# Nanobody variants against a bacterial glyoxalase-family protein

The target is a putative bacterial glyoxalase/bleomycin resistance protein/dioxygenase.

Target sequence: MNTQGKKLYPFVPSGPNFQESLKFFVELGFEKLWENENDGLAALRFGEAQFLLSNIDIQEWQSNQIIVYEVDDLEAYYLELQAKDIPTKFPGRKIGPPTDYPWGREVQFIDPGGVCWHVRQYEGN

Starting nanobody, numbered sequentially rather than by an antibody scheme: DVQLVESGGGLVQPGGSLRLSCAASGFTNSSLVAGWFRQAPGKEREFIGSIRWNKDKTFYAVSEKGRFTISRDNSKNTLYLQMNSLRPEDTAVYYCAALVDEGRSLQDYWGQGTLVTVSS

Folding the sequences together gives this model.
Amino acid sequence: MNTQGKKLYPFVPSGPNFQESLKFFVELGFEKLWENENDGLAALRFGEAQFLLSNIDIQEWQSNQIIVYEVDDLEAYYLELQAKDIPTKFPGRKIGPPTDYPWGREVQFIDPGGVCWHVRQYEGN
Amino acid sequence: DVQLVESGGGLVQPGGSLRLSCAASGFTNSSLVAGWFRQAPGKEREFIGSIRWNKDKTFYAVSEKGRFTISRDNSKNTLYLQMNSLRPEDTAVYYCAALVDEGRSLQDYWGQGTLVTVSS
């Protein structure tokens, strides 16, 4: 192939409360690039990471979607999130500590829609 | 039992400098990452920067604009925050935090904070 891919980013279902999910990701440091209320859709970006939050509540989709998301400093990222007091602002939402798994160290969380996020250390050259 | 204690806060005039210290005790393993945060009145706590203890590598929030420097003294098990060209908007409670290897996962620890007031 002589052409190149540039970006690939998913649609992520919000679950039953689109605005709560949107607020949750903004609190996690994502910038809302735009929102279309009529279509129930928002574009979210943090640095080079981007996804589309969609106003969709399909339990089977949410429980089976897994997101791998790399950050430039995993441990610093976790500390920054702990400073935000997420469980108080979003009851039942907890950001797990950096934990060693057979495939690497991850911070894991379940978003308000029920989607599982695996945050990993970006291993650039 | 791990404890973090900040010190060095106080009243300083605009344009002045201040060095905060964070003394760590009770560590059974070396800290992997330690950092500084602050909370201004009526605002949320914000990240200033962090340092990887074993590599002496720092990472700073964009908002600090190069006025703050994080360092460590391994012999005293102490983290420092050097703040220069202080402004009234730097008035806040300053916290240190550390992630410590507790086996399979890391555990975060937080100090109680030290107040910095920048006022003429």

All structures and binding outcomes here are computed predictions, not measurements.

## 1. R52Q and L106H

The binder's R52, in CDR2, forms salt bridges with target D73 and E75. Its L106, in CDR3, rests against target E75, P98 and R105 and shares a backbone hydrogen bond with P98. The predicted outcome of this pair for target engagement is a loss. The model cannot place the variant reliably; losing the salt bridges is one plausible cause. Neither mutation is kept.

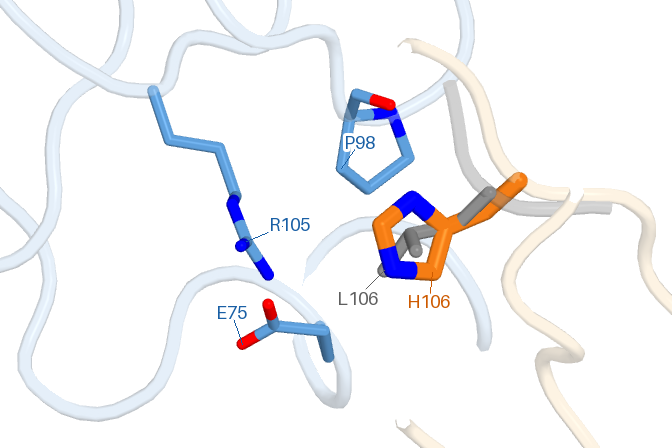
L106H beside target E75, P98 and R105, with the old side chain gray, the new one orange and target residues blue. Each close-up shows one of several predicted models, with close polar atoms joined by dashes; a bond that most other predictions lack is treated as absent in the text.

## 2. L32Y and L99P

L32 in CDR1 grazes target R105, while L99 in CDR3 lies against the target's helical E75, Y78 and L79. With these mutations, the binder is predicted to bind more loosely than the start. No dependable complex emerges. Proline may distort CDR3, although the tyrosine could also contribute.

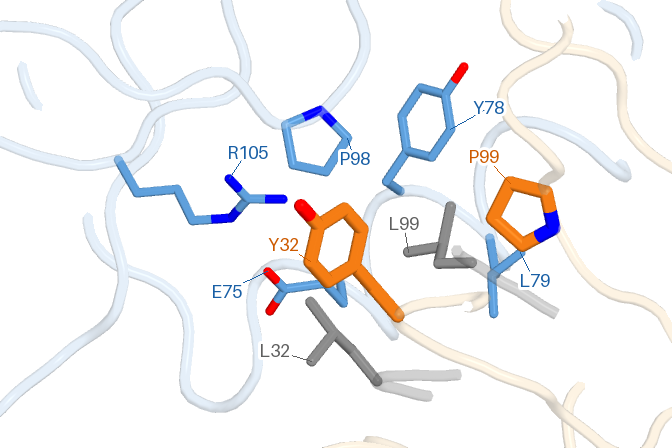
L99P and L32Y with target E75, Y78, L79, P98 and R105.

## 3. V33Y and S105F

V33 in CDR1 touches target E75, and S105 in CDR3 touches target T99. After both mutations, the modelled interaction is about as strong as before. Y33 hydrogen-bonds to target D73 and the A76 backbone and also contacts E75 and L79, while F105 covers target P97 and T99. The extra contacts bring no evident gain, so the start stands.

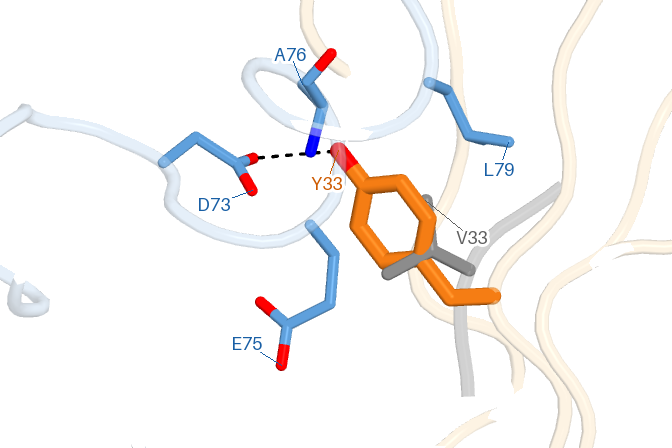
V33Y with target D73, E75, A76 and L79.

## 4. S50Q and L106V

S50 in CDR2 only brushes target D73 and A76, whereas L106 sits among target E75, P98 and R105. Per the model, this pair probably lowers affinity. The binder's placement is uncertain, so crowding by the longer glutamine is only a guess.

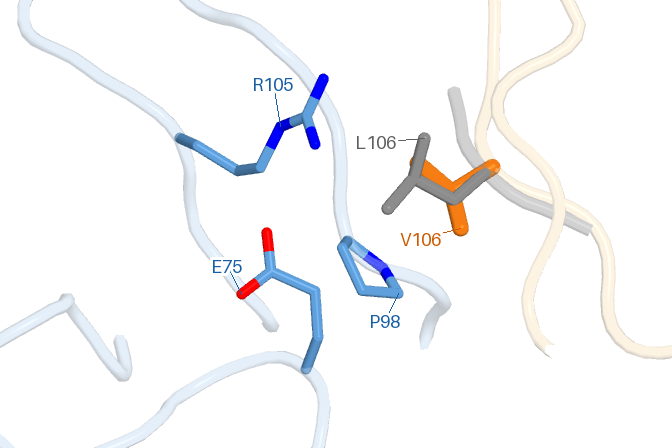
L106V with target E75, P98 and R105.

## 5. R104G and S105V

Both CDR3 residues lean on target T99, and R104 also hydrogen-bonds to the backbone of target D100. The computed outcome for engagement is a loss against the start. No trustworthy arrangement is found. Glycine may make this stretch too flexible, or the branched valine may fit poorly.

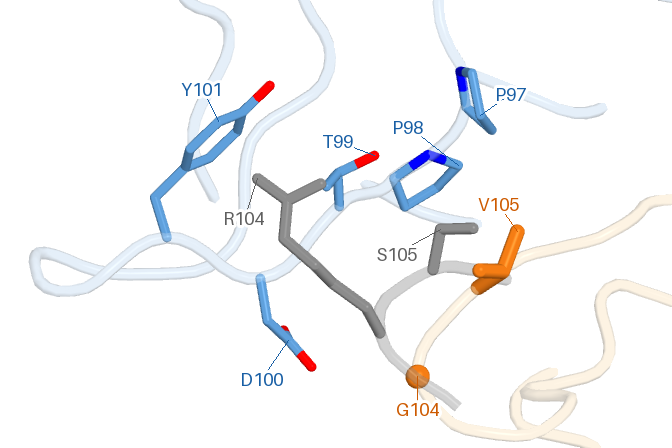
R104G and S105V, overlaid on the earlier design's pose, with target P97, P98, T99, D100 and Y101.

## 6. R52H and L99M

The binder's R52 pairs with target D73 and E75, and its L99 meets target E75, Y78 and L79. This variant is expected to bind more loosely than the start. Its contacts cannot be read with confidence. Mostly uncharged histidine probably replaces arginine poorly, but methionine's share is unknown.

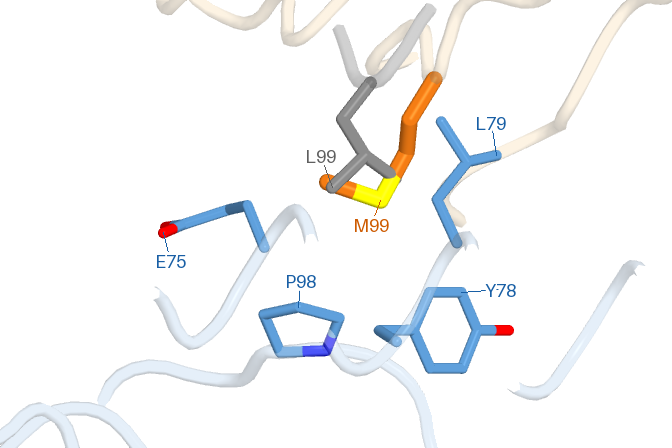
L99M with target E75, Y78, L79 and P98.

## 7. F59Y and G103K

F59 in CDR2 rests on target D72, and G103 in CDR3 skims target D100. Due to these mutations, the predicted interaction is undermined. With no reliable complex, there are no contacts to explain why.

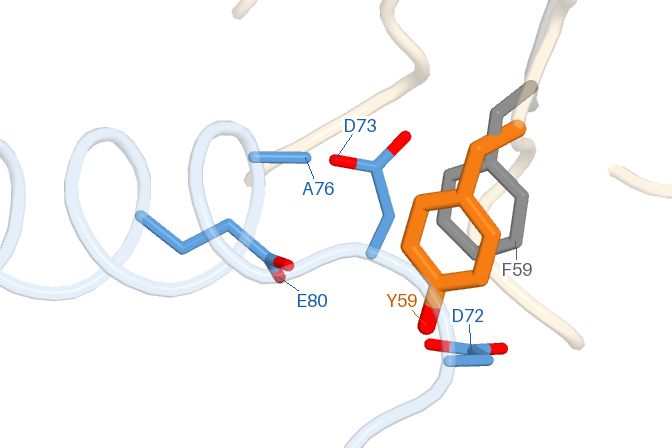
F59Y with target D72, D73, A76 and E80.

## 8. L99W

Only the binder's L99 changes, at its seat against target E75, Y78 and L79. Per the model, L99W probably lowers affinity, leaving the start as the best design so far. The variant does not dock convincingly, which suggests that tryptophan is too bulky for this spot on the helix.

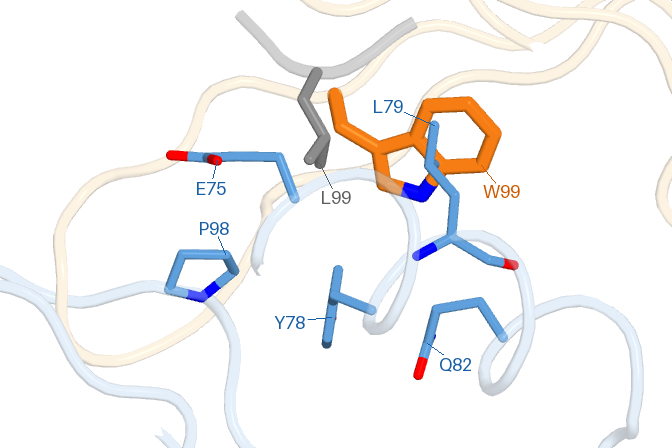
L99W, overlaid on the earlier design's pose, with target E75, Y78, L79, Q82 and P98.

## 9. L106V and D108L

In CDR3, L106 contacts target E75, P98 and R105, and D108 lies against target Y78. The predicted outcome for engagement is a large improvement, and both mutations are carried forward.

V106 retains only target P98, including the backbone hydrogen bond. L108 settles against target Q82, as does framework F37, while the binder's L32 and V33 gain target E75 and L79 respectively. Binder S105 loses target T99. Leucine at 108 may avoid the cost of stripping water from a charged group beside the helix, though this pair alone cannot assign credit.

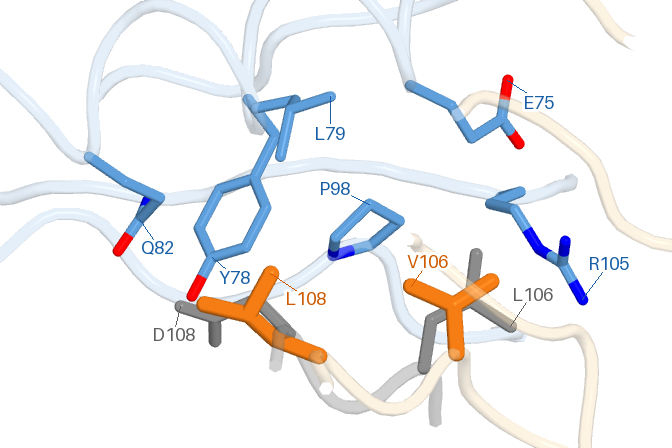
L106V and D108L with target E75, Y78, L79, Q82, P98 and R105.

## 10. L32R and R104Y

The binder's L32 now touches target E75, and its R104 makes a backbone hydrogen bond with target D100. With this pair, the binder is predicted to bind more loosely than variant 9. Y104 preserves the bond, but R32 finds no steady partner and binder F59 leaves target D73. The lost packing may explain the drop.

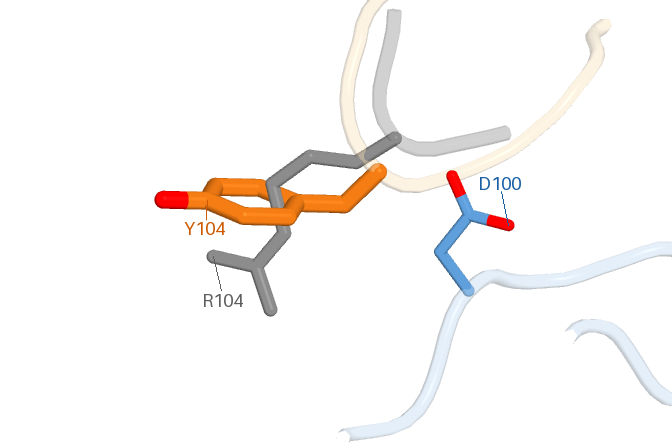
R104Y with target D100.

## 11. R52W and F59R

In CDR2, R52 bridges to target D73 and E75, and F59 now lies on target D73 and A76. Under these mutations, modelled binding strength is essentially undisturbed, and variant 9 stays.

W52 hydrogen-bonds to target D73 and touches E75. R59 forms salt bridges with target D72 and D73, and binder K57 also pairs with D73. Positive charge elsewhere in the loop seems to compensate for its removal at 52.

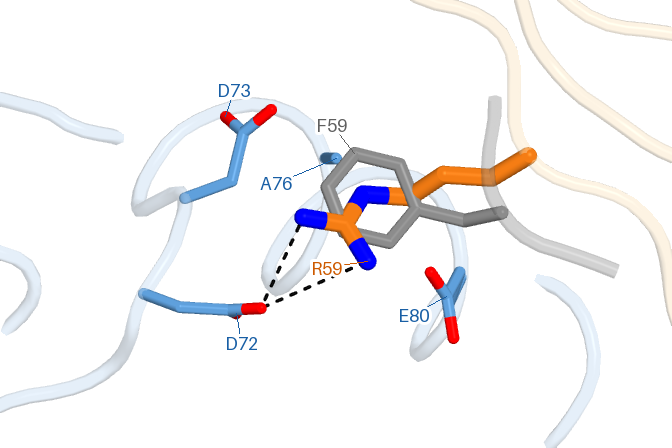
F59R with target D72, D73, A76 and E80.

## 12. L108D

The binder's L108, which sits against target Q82, returns to aspartate while V106 remains. Per the model, this probably lowers affinity sharply. D108 still touches Q82, but binder V33, F37 and F59 lose target L79, Q82 and A76 respectively, and new framework contacts fail to compensate. This isolates position 108 and points to its leucine as the main source of variant 9's gain.

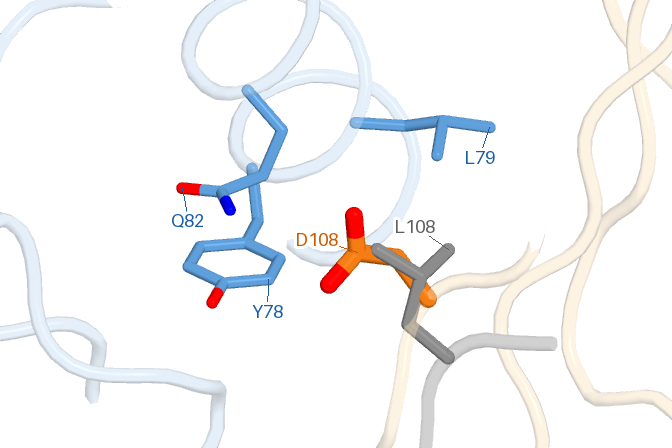
L108D with target Y78, L79 and Q82.

## 13. L99W and V106L

The binder's L99 contacts target E75, Y78 and L79, and its V106 holds target P98. The computed outcome for engagement is a large loss against variant 9. No credible bound arrangement appears. Tryptophan is the likelier cause, since it is also unfavorable alone in variant 8.

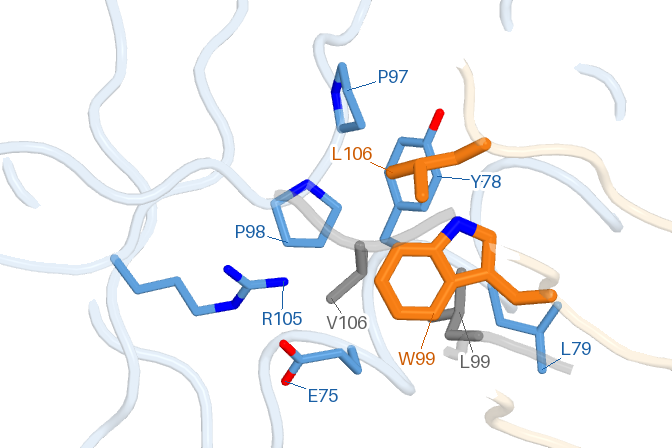
L99W and V106L with target E75, Y78, L79, P97, P98 and R105.

## 14. D101K

D101 in CDR3 forms a salt bridge with target R105. With the charge reversed, the binder is predicted to bind more tightly, making this the best design so far.

K101 pairs with target D100 instead, despite lying near the positive R105. Binder S105 gains hydrogen bonds to target T99 and the P98 backbone, while V106 loses its backbone bond and F37 loses target Q82. The new pairing and bonds apparently outweigh those costs.

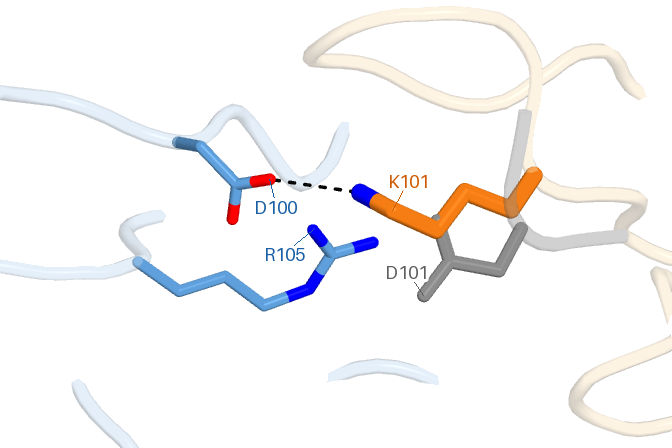
D101K with target D100 and R105.

## 15. S50Q and R52H

In CDR2, S50 scarcely reaches target A76 and L79, while R52 pairs with target D73 and E75. Due to these mutations, the modelled interaction is severely undermined relative to variant 14.

Both new residues hydrogen-bond to target D73, and Q50 presses against target E75, A76 and L79. However, the salt bridges disappear, and binder L32 and V33 lose helix contacts. Neutral hydrogen bonds may be a poor substitute for charge pairing, and glutamine may displace CDR1.

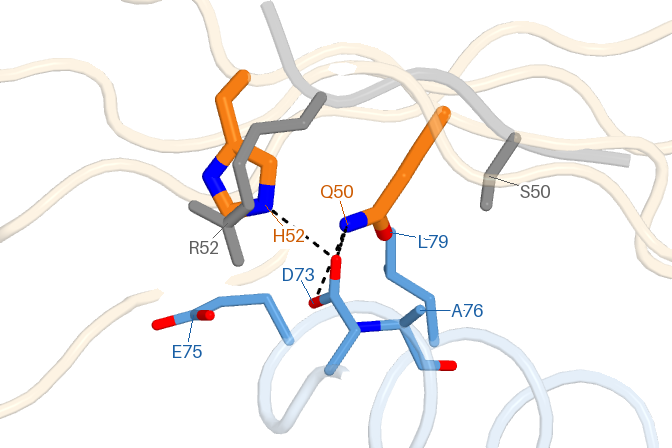
S50Q and R52H with target D73, E75, A76 and L79.

## 16. A97W and S105Q

A97, at the base of CDR3, lightly touches target L79, and S105 hydrogen-bonds to target P98 and T99. Per the model, this pair probably lowers affinity greatly, so variant 14 stays. The variant has no well-defined position on the target. Either larger side chain may lack room.

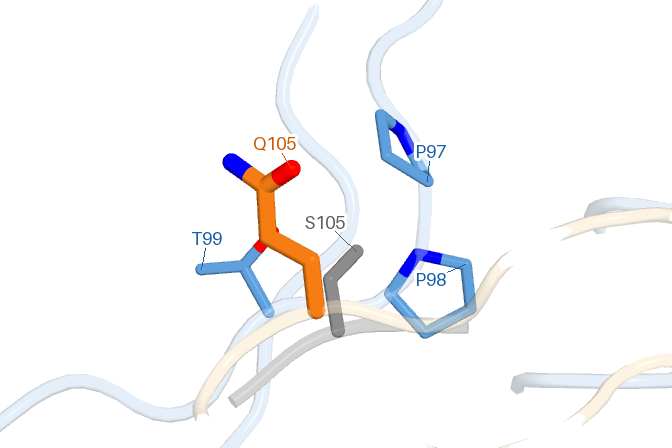
S105Q with target P97, P98 and T99.

## 17. R52K and V106L

The binder's R52 bridges to target D73 and E75, and its V106 rests on target P98. The predicted outcome for engagement is an improvement, and both mutations are kept.

K52 preserves the salt bridges. L106 regains the backbone hydrogen bond with target P98 and reaches target R105. Framework F47 gains target L79, while CDR1 loses some helix contacts. Leucine's longer reach may help, but its effect cannot be separated from lysine's.

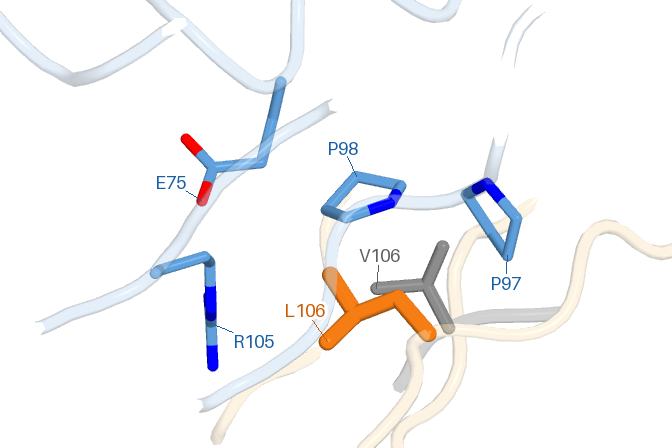
V106L with target E75, P97, P98 and R105.

## What the target wants from a binder

Variant 17 is the best overall. It differs from the start by R52K, D101K and D108L, and is predicted to bind far better, with a confidently modelled interface.

Final sequence: DVQLVESGGGLVQPGGSLRLSCAASGFTNSSLVAGWFRQAPGKEREFIGSIKWNKDKTFYAVSEKGRFTISRDNSKNTLYLQMNSLRPEDTAVYYCAALVKEGRSLQLYWGQGTLVTVSS

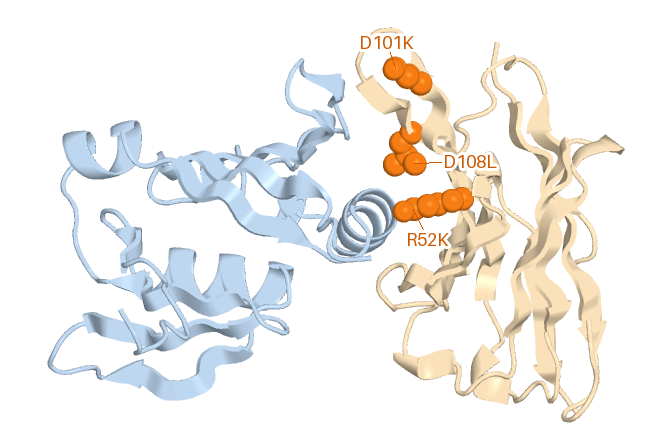
The whole final complex, with the target pale blue, the binder pale orange and side chains that differ from the start as orange spheres.

Along the target helix from E75 to A83, the predictions favor nonpolar binder side chains: V33, F37, F47, L99 and L108. The clearest preference is for leucine over aspartate at 108. At the target's acidic D73 and E75, they favor positive charge in CDR2, with lysine or arginine at 52, although W52 with R59 does about as well as R52 with F59.

At target P98 to D100, the favored design uses backbone hydrogen bonds from binder R104 and L106, a small polar S105, and lysine at 101 to pair with target D100.

The predictions argue against tryptophan at binder position 99 and aspartate at 108. Less certainly, because the evidence comes from paired mutations, they discourage proline or methionine at 99, larger residues at 50 and 97, and removing the charge at 52 without replacing it nearby.